The target is a glycosidase from Candidatus Aminicenantes.

Target sequence: MINKKGVREKLHVVKLRITLKGKLVCLPEKVVLKPGDKIIWRWSGAQDYPFGLVIKSPYTPLTRHFYTTSLKPGVEKKIEANALKCAPAGHYHYLVAAYVDNRILVEDPEIIVRPPDKGGP

Starting minibinder sequence: LSLREVERVFQRAFKRYERLVEEVERELREMPGGGSPEAKEAAWREIKRGYAEMLRELFDEEARRAQ

A model of the two together, with the target as the first chain:
């Protein structure tokens, strides 16, 4: 018997935070997702800061290699992205850089794309 | 710096990042077997360091223009 179910796209949240020692951290550092899932990077503290991210070349599991936060005043500093429906399984390093009080803080978390589910038993 | 200036810096940094990655990956391809796991890890550290330096340089440059 073959059990076929539609894949529901899930939303993943990576929280950005500045530690007491002034270090940028991404939680989780390794986000595990499936092709077609959505991911949001947003600040967990009271203060948000502009930031960008770049995906290690040559391949990206997302629709773009580069993202940056909105220009609009009063808009939350977040980034939203979608994983490609055809994204190959694997580990994808990326860099997150935030502009905090005239300083640049950089961290190198990962996106892990799971293999697609196999058909049937 | 204004939000527009910050975004512009990130966009410029991405262009330079692409060139840095291409250069580092070319160096790896010229190694036997495409480089050892240790060489690949070192290349990633080099890319991270270079990108951070590019951002600092570009932000400093933009801050000077605002004077």
């Amino acid at each position: 018997m073959i059990n076929k179910k539609g894949v529901r796209e899930k939303l993943h949240v990576v929280k950005l935070r500045i530690t007491l020692k002034g270090k940028l951290v991404c939680l989780p550092e390794k986000v595990v997702l499936k092709p077609g899932d959505k991911i949001i990077w947003r600040w967990s503290g009271a203060q948000d800061y502009p930031f960008g991210l770049v995906i290690k070349s040559p391949y990206t599991p997302l629709t773009r290699h580069f993202y940056t936060t909105s220009l609009k005043p009063g808009v939350e500093k977040k980034i939203e992205a979608n994983a490609l429906k055809c994204a190959p399984a694997g580990h994808y390093h990326y860099l997150v850089a935030a502009y905090v009080d005239n300083r640049i803080l950089v961290e190198d978390p990962e996106i892990i794309v799971r293999p697609p589910d196999k058909g049937g038993p | 710096l204004s939000l527009r200036e910050v975004e512009r810096v990130f966009q410029r940094a991405f262009k330079r990042y692409e060139r840095l990655v291409e250069e580092v990956e070319r160096e790896l391809r010229e190694m036997p077997g495409g480089g050892s796991p240790e060489a690949k890890e070192a290349a990633w550290r080099e890319i991270k360091r270079g990108y951070a330096e590019m951002l600092r340089e570009l932000f400093d440059e933009e801050a000077r223009r605002a004077q």

Every structure and binding effect described here was computed, not measured.

The first mutant, F10R, replaced a ring in the binder's first helix that lay against the target's F51, G52 and A97. Introducing it brought a decline in predicted binding relative to the parent, meaning the best design so far. The mutant could not be placed reliably on the target, probably because this nonpolar patch offered nothing to compensate a buried charge.

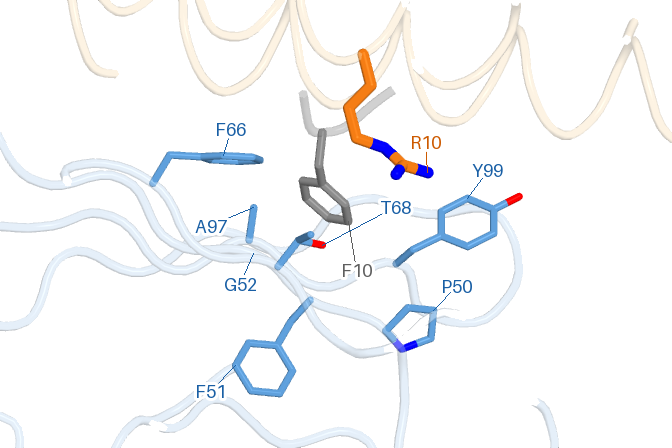
F10R overlaid on the parent near target F51, G52 and A97, with the old side chain gray, the new one orange and target residues blue. In every panel, a dashed line is a polar contact in that particular model; the text counts only contacts that most of the models share.

Next came R4Y+W44Y+K48S+Y51V. R4 grazed target L71. On the second helix, W44 met target K56, H93 and L95 and hydrogen-bonded to D108, K48 formed a salt bridge with that same aspartate, and Y51 covered target V54 and L95. This variant showed a loss of predicted affinity, and its position was uncertain. Shrinking three side chains around target L95 may have cost both nonpolar contact and charge pairing.

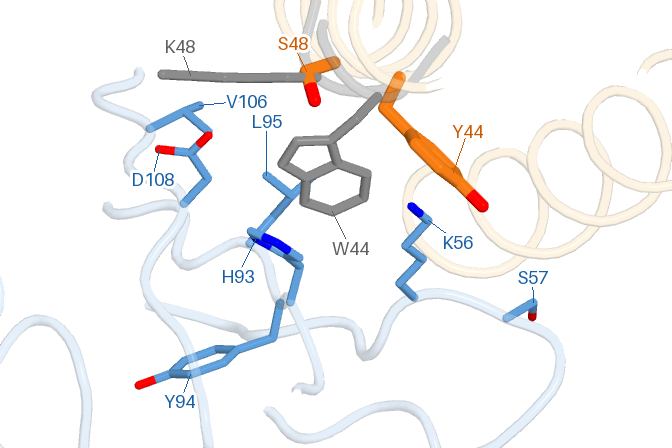
W44Y and K48S overlaid on the parent near target H93, L95 and D108.

R4M+Y17V+L55Y changed the lightly engaged R4, along with Y17, which rested on target V54 and L95, and L55, which touched target I104. The mutations probably left the binder holding the target less tightly, according to the prediction. No dependable arrangement emerged. Valine may have been too short to replace Y17, or tyrosine too bulky to replace L55.

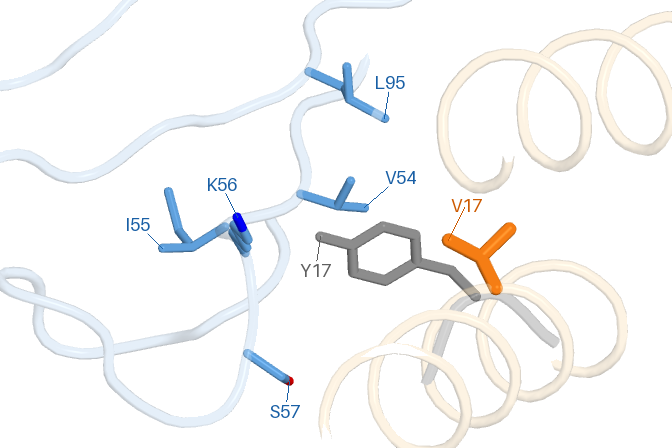
Y17V overlaid on the parent near target V54 and L95.

F14T+W44E+L55Y+F59Y altered both helices. F14 lay against target V54, H65 and F66, W44 sat by target L95 and D108, L55 met target I104, and F59 met target Y99 and I104. In this variant, predicted recognition of the target was poorer, with no trustworthy binding geometry. Two large rings were gone, and a glutamate near target D108 could have added repulsion.

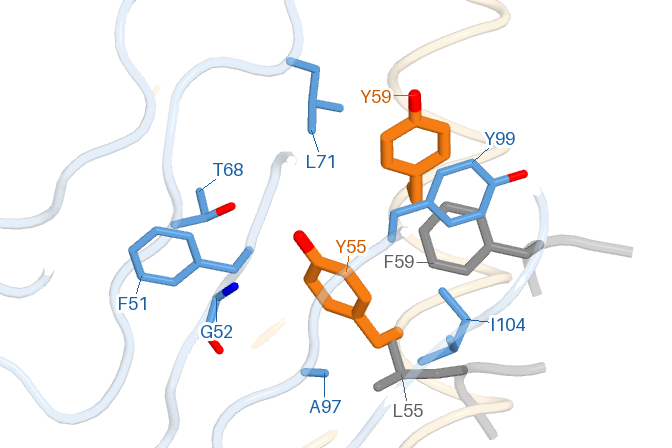
L55Y and F59Y with target Y99 and I104.

E7N changed a first-helix glutamate whose only partner was target L71. The predicted consequence was greatly strengthened binding, and this mutant became the parent. N7 kept the L71 contact and added a hydrogen bond to target T68. A short, neutral amide can both donate and accept hydrogen bonds, and it likely suited this spot better than a carboxylate, which is costly to strip of water beside a leucine.

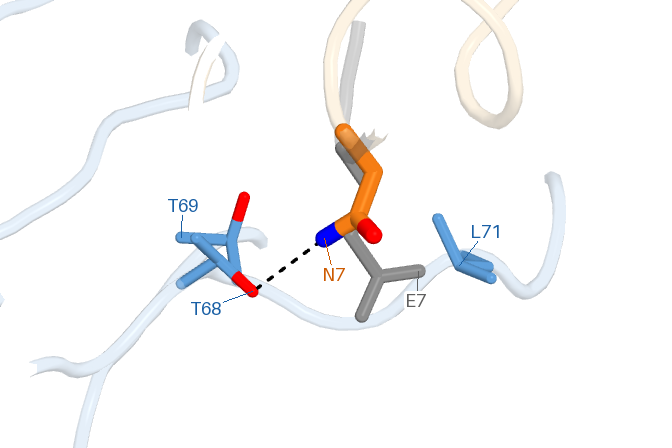
E7N with target T68, T69 and L71.

L3A+F10L+Q11E+F14Y ran along the first helix. In the parent, L3 touched target P50, L71 and K77, while F10 touched F51, F66, T68 and A97. Q11 and F14 shared target F66, with F14 also reaching V54 and H65. Predicted target engagement improved, and all four mutations were carried forward.

A3 only brushed its neighbors and L10 gave up target A97, while E11 and Y14 kept their partners. The backbone of binder L1 gained a hydrogen bond to target Y99, and binder R4 and N7 settled against target L71 and T68, respectively. Smaller side chains may have let the helix seat more closely, though no single mutation could be credited.

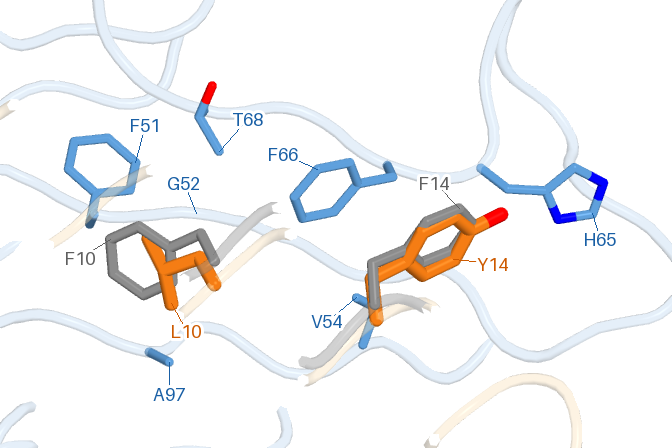
F10L and F14Y with target F51, V54, H65 and F66.

In V6F+Y17W+K48W+Y51L, V6 had been nestled against target P50 and Y99, and Y17 had touched target V54 and hydrogen-bonded to the backbone of I55. K48 had paired with target D108, and Y51 had covered target V54 and L95. Introducing the set produced a steep decline in predicted binding and left the placement unresolved. Three larger rings may have crowded the interface, and the tryptophans supplied neither the tyrosine hydroxyl nor the lysine charge.

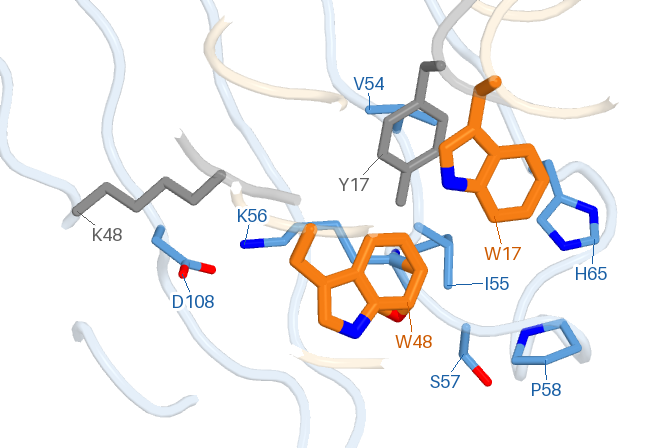
K48W and Y17W with target I55, K56 and D108.

V21L lengthened a first-helix side chain that touched target S57. The variant showed a loss of predicted affinity. L21 leaned on target K56 instead, as did binder Y17, and binder K48 gained contact with target V106 and a salt bridge to E107. However, the hydrogen bonds from binder L1 and Y17 disappeared, as did the salt bridge between binder E25 and target K56. The extra length seemingly disturbed the fit along this target loop.

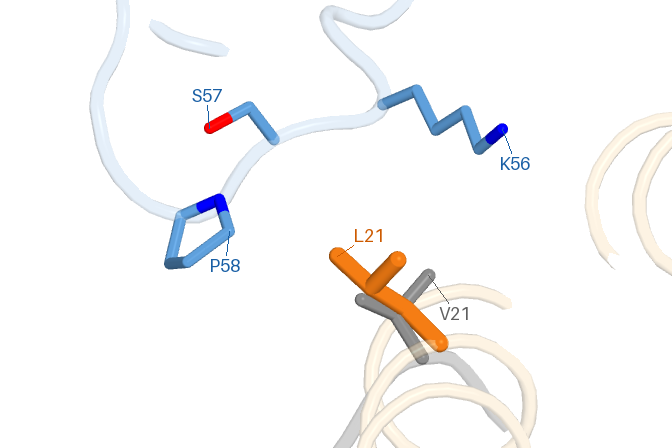
V21L with target K56, S57 and P58.

E46R+A52I changed two second-helix residues: E46 had no lasting target contact, and A52 just reached target V106. The pair probably made the binder hold on more tightly, as modelled, and entered the parent. I52 now rested against V106, while R46 remained unengaged and binder W44 lost contact with target K56 and D108. Filling the space beside a nonpolar valine was the likeliest explanation, although the two mutations were not separated.

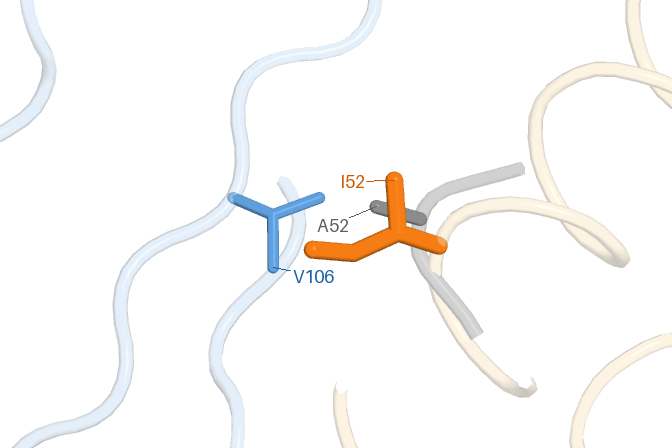
A52I with target V106.

W44T replaced the indole that spanned target H93, Y94 and L95. In this variant, predicted recognition was much poorer, and no reliable complex was obtained. Threonine presumably could not cover such a broad surface, and it is also less favorable in a helix. As a lone mutation, it showed that the design depended heavily on W44.

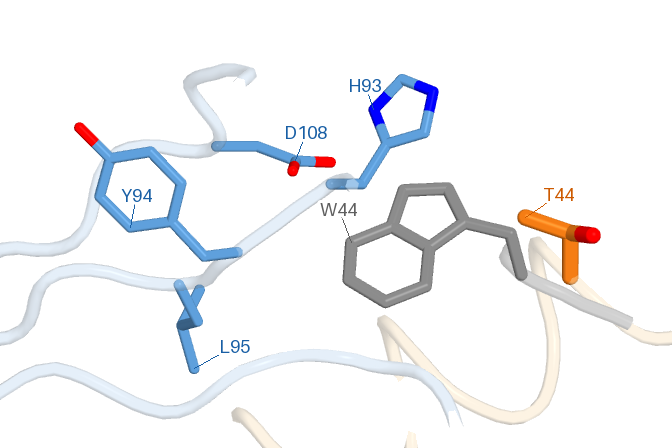
W44T with target H93, Y94 and L95.

R4Y+Y14F+E18R+Y51A involved R4, beside target L71, and E18, which skimmed target S57 and H65. It also changed the two tyrosines sharing target V54: Y14, which extended to H65 and F66, and Y51, which extended to L95. The predicted consequence was severely weakened binding, without a well-defined orientation. Phenylalanine had served at position 14 in earlier parents, so the gap left by Y51A was a more natural suspect, though not a proven one.

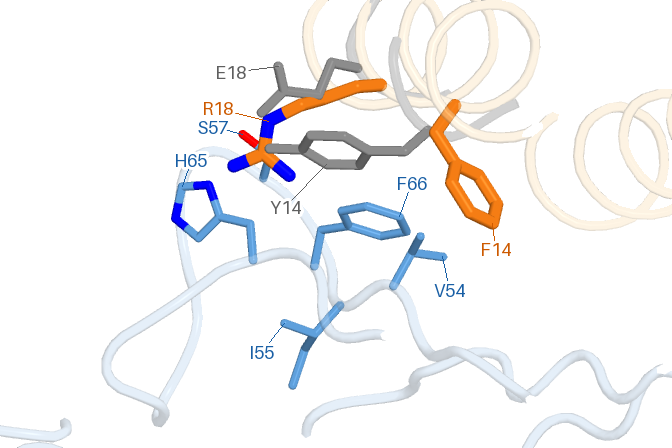
Y14F and E18R overlaid on the parent near target V54, S57, H65 and F66.

M54I changed a second-helix residue with no persistent target contact. Predicted engagement was comparable to that of the parent, which was retained. I54 made no steady contact either, and the hydrogen bond from binder L1 to target Y99 vanished at little apparent cost. Exchanging nonpolar side chains outside the interface seemed to matter little.

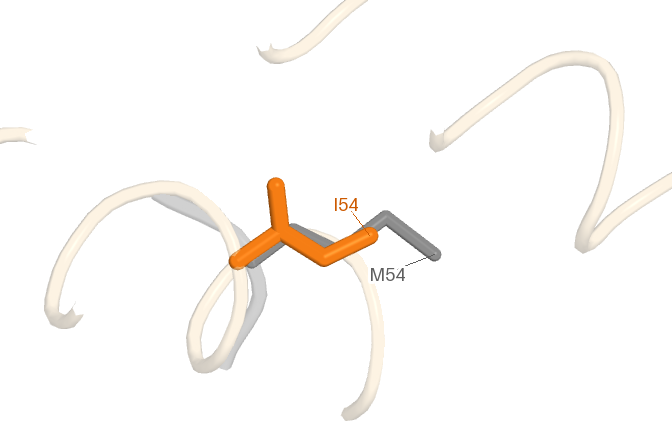
M54I, with no target residue close enough to be drawn.

E11H+Y14F+Y51F replaced E11, which touched target F66, and removed the hydroxyls from the two tyrosines on target V54. Introducing these mutations gave a sharp decline in predicted binding, and the binder's location became uncertain. The parent's contacts did not explain this, since neither hydroxyl had an identified hydrogen bond to the target. Histidine at position 11 could also have been responsible.

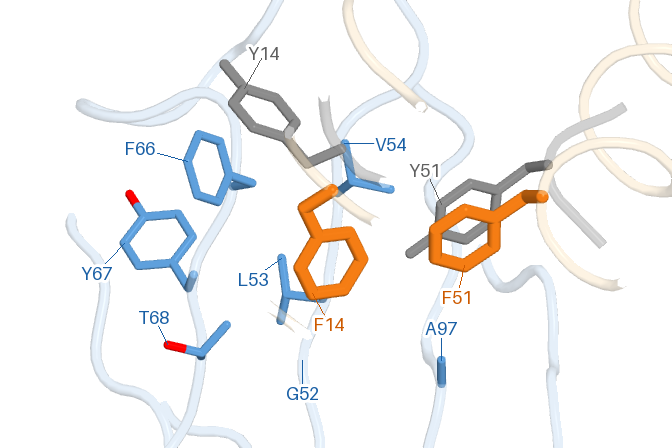
Y14F and Y51F with target V54 and F66.

E25I+M54I+A63R replaced E25, which formed a salt bridge with target K56, and two residues without steady contacts, M54 and A63. This variant showed a gain in predicted affinity and became the parent. I25 lay against target P58, R63 hydrogen-bonded to the backbone of target N102, and I54 stayed unengaged. Because M54I alone had been neutral, the benefit probably came from one or both of the others. Exposed salt bridges often contribute little, so a nonpolar contact with proline may have been a favorable trade.

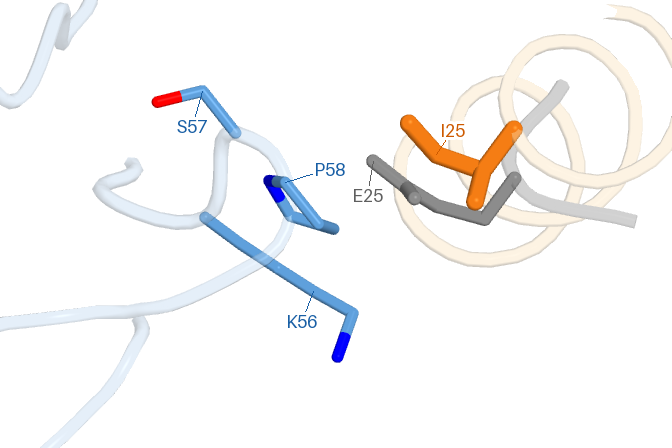
E25I with target K56, S57 and P58.

I52V trimmed one carbon from the side chain facing target V106. The mutation probably left the binder attached about as tightly, by prediction, and the parent kept I52. V52 still touched V106, suggesting that either branched nonpolar residue was long enough to reach it.

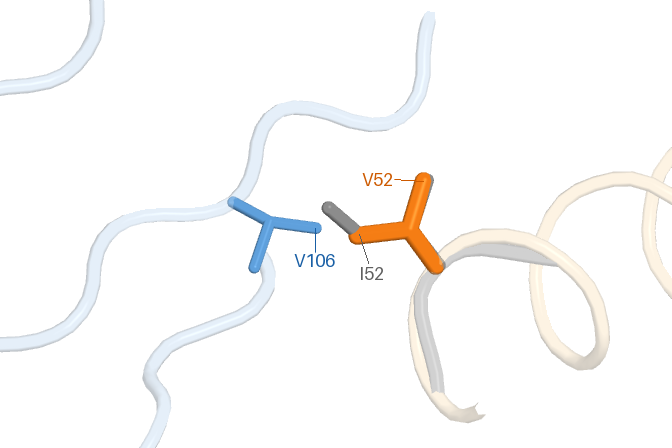
I52V with target V106.

F59S removed the second-helix ring that sat against target Y99 and I104. Predicted recognition was far poorer in this variant. S59 scarcely reached Y99, and the binder shifted. Its L10 picked up target P50, L71 and Y99, while its L1, R4 and V6 lost target Y99, L71 and P50, respectively. The ring apparently acted as an anchor that also held the first helix in position.

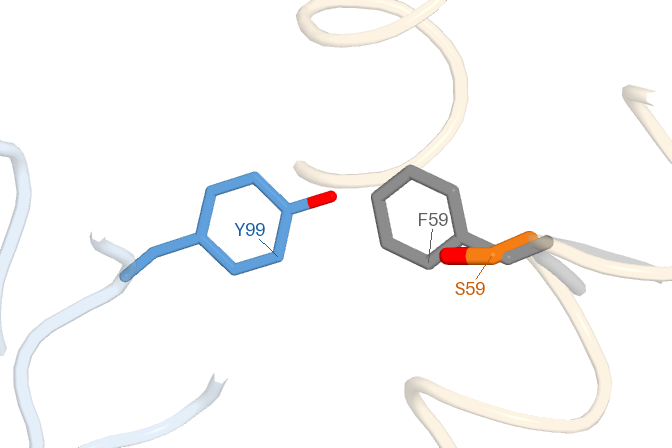
F59S beside target Y99, with the parent overlaid on the mutant's pose.

A3V+V6P+Y17N changed A3, which lightly touched target P50, L71 and K77, and V6, which met target P50 and Y99. Y17 had covered target V54 and L95 while hydrogen-bonding to the backbone of K56. The predicted consequence was much weaker binding, with no convincing placement. Proline may have distorted the first helix, and asparagine probably lacked the reach and surface of tyrosine.

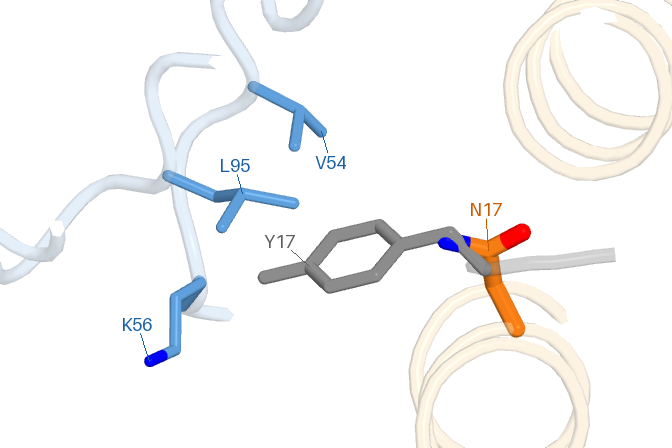
Y17N with target V54, K56 and L95.

L10W+Y14W+L55I altered L10, against target F51, F66 and T68, Y14, against target V54, H65 and F66, and L55, against target I104. Predicted engagement was strongly reduced, and the complex was poorly defined. Two indoles one helical turn apart may have overfilled the space around target F66, although a contribution from L55I could not be excluded.

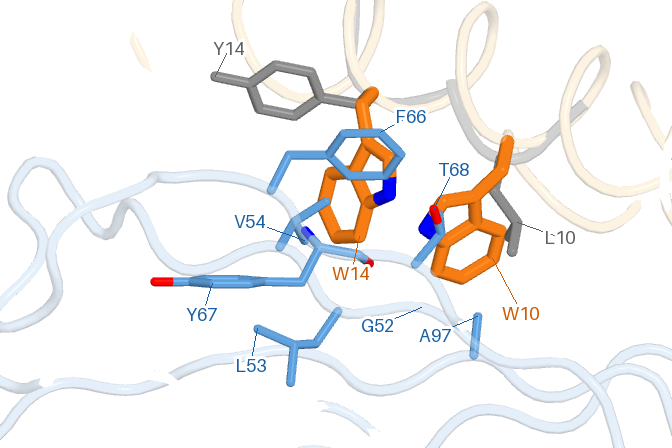
L10W and Y14W overlaid on the parent near target V54, F66 and T68.

V6I+N7R+I25E+W44Y changed V6, beside target P50 and Y99, and N7, which touched target T68 and L71 and now hydrogen-bonded to the backbone of T69. I25 had rested on target P58, and W44 on target S57, H93, Y94 and L95. Introducing the four caused a large decline in predicted binding and no settled position. Position 7 had already proved sensitive, so a long, charged arginine was a plausible cause, as was the smaller ring at 44.

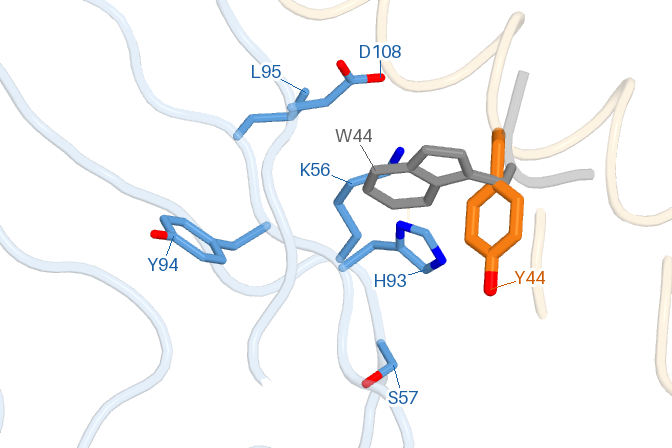
W44Y with target S57, H93, Y94 and L95.

The best design was therefore the parent established by E25I+M54I+A63R, which also carried E7N, L3A+F10L+Q11E+F14Y and E46R+A52I. Its predicted binding was far better than that of the starting design, and its interface was modelled with confidence.

Final sequence: LSAREVNRVLERAYKRYERLVEEVIRELREMPGGGSPEAKEAAWRRIKRGYIEILRELFDEERRRAQ

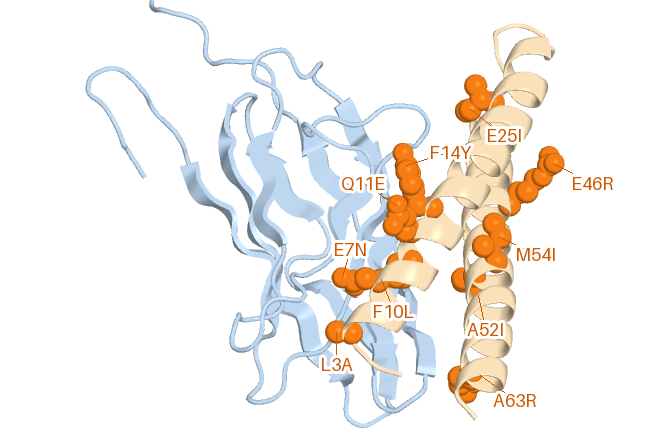
The final complex, with the target pale blue, the binder pale orange and the side chains that differ from the start as orange spheres.

Overall, the predictions favored two helices laying well-fitted nonpolar side chains across the target's strands. The clearest evidence came from single mutations: binder position 7 favored a neutral asparagine beside target T68 and L71, position 44 a broad tryptophan over H93 to L95, and position 59 a phenylalanine against Y99 and I104. Position 10 accepted leucine or phenylalanine by target F51, position 21 preferred valine to leucine, and position 52 took isoleucine or valine against target V106.

Support for the rest came from combined mutations and modelled contacts. The favored binder kept tyrosines at 14, 17 and 51 around target V54, with V6 by target P50, L55 by I104 and I25 by P58. It used K48 to pair with target D108 and R63 to reach the backbone of N102. The predictions argued against arginine at 10 and small polar residues at 44 or 59 and, less conclusively, against bulkier rings or proline in the first helix and any replacement of Y17 or Y51.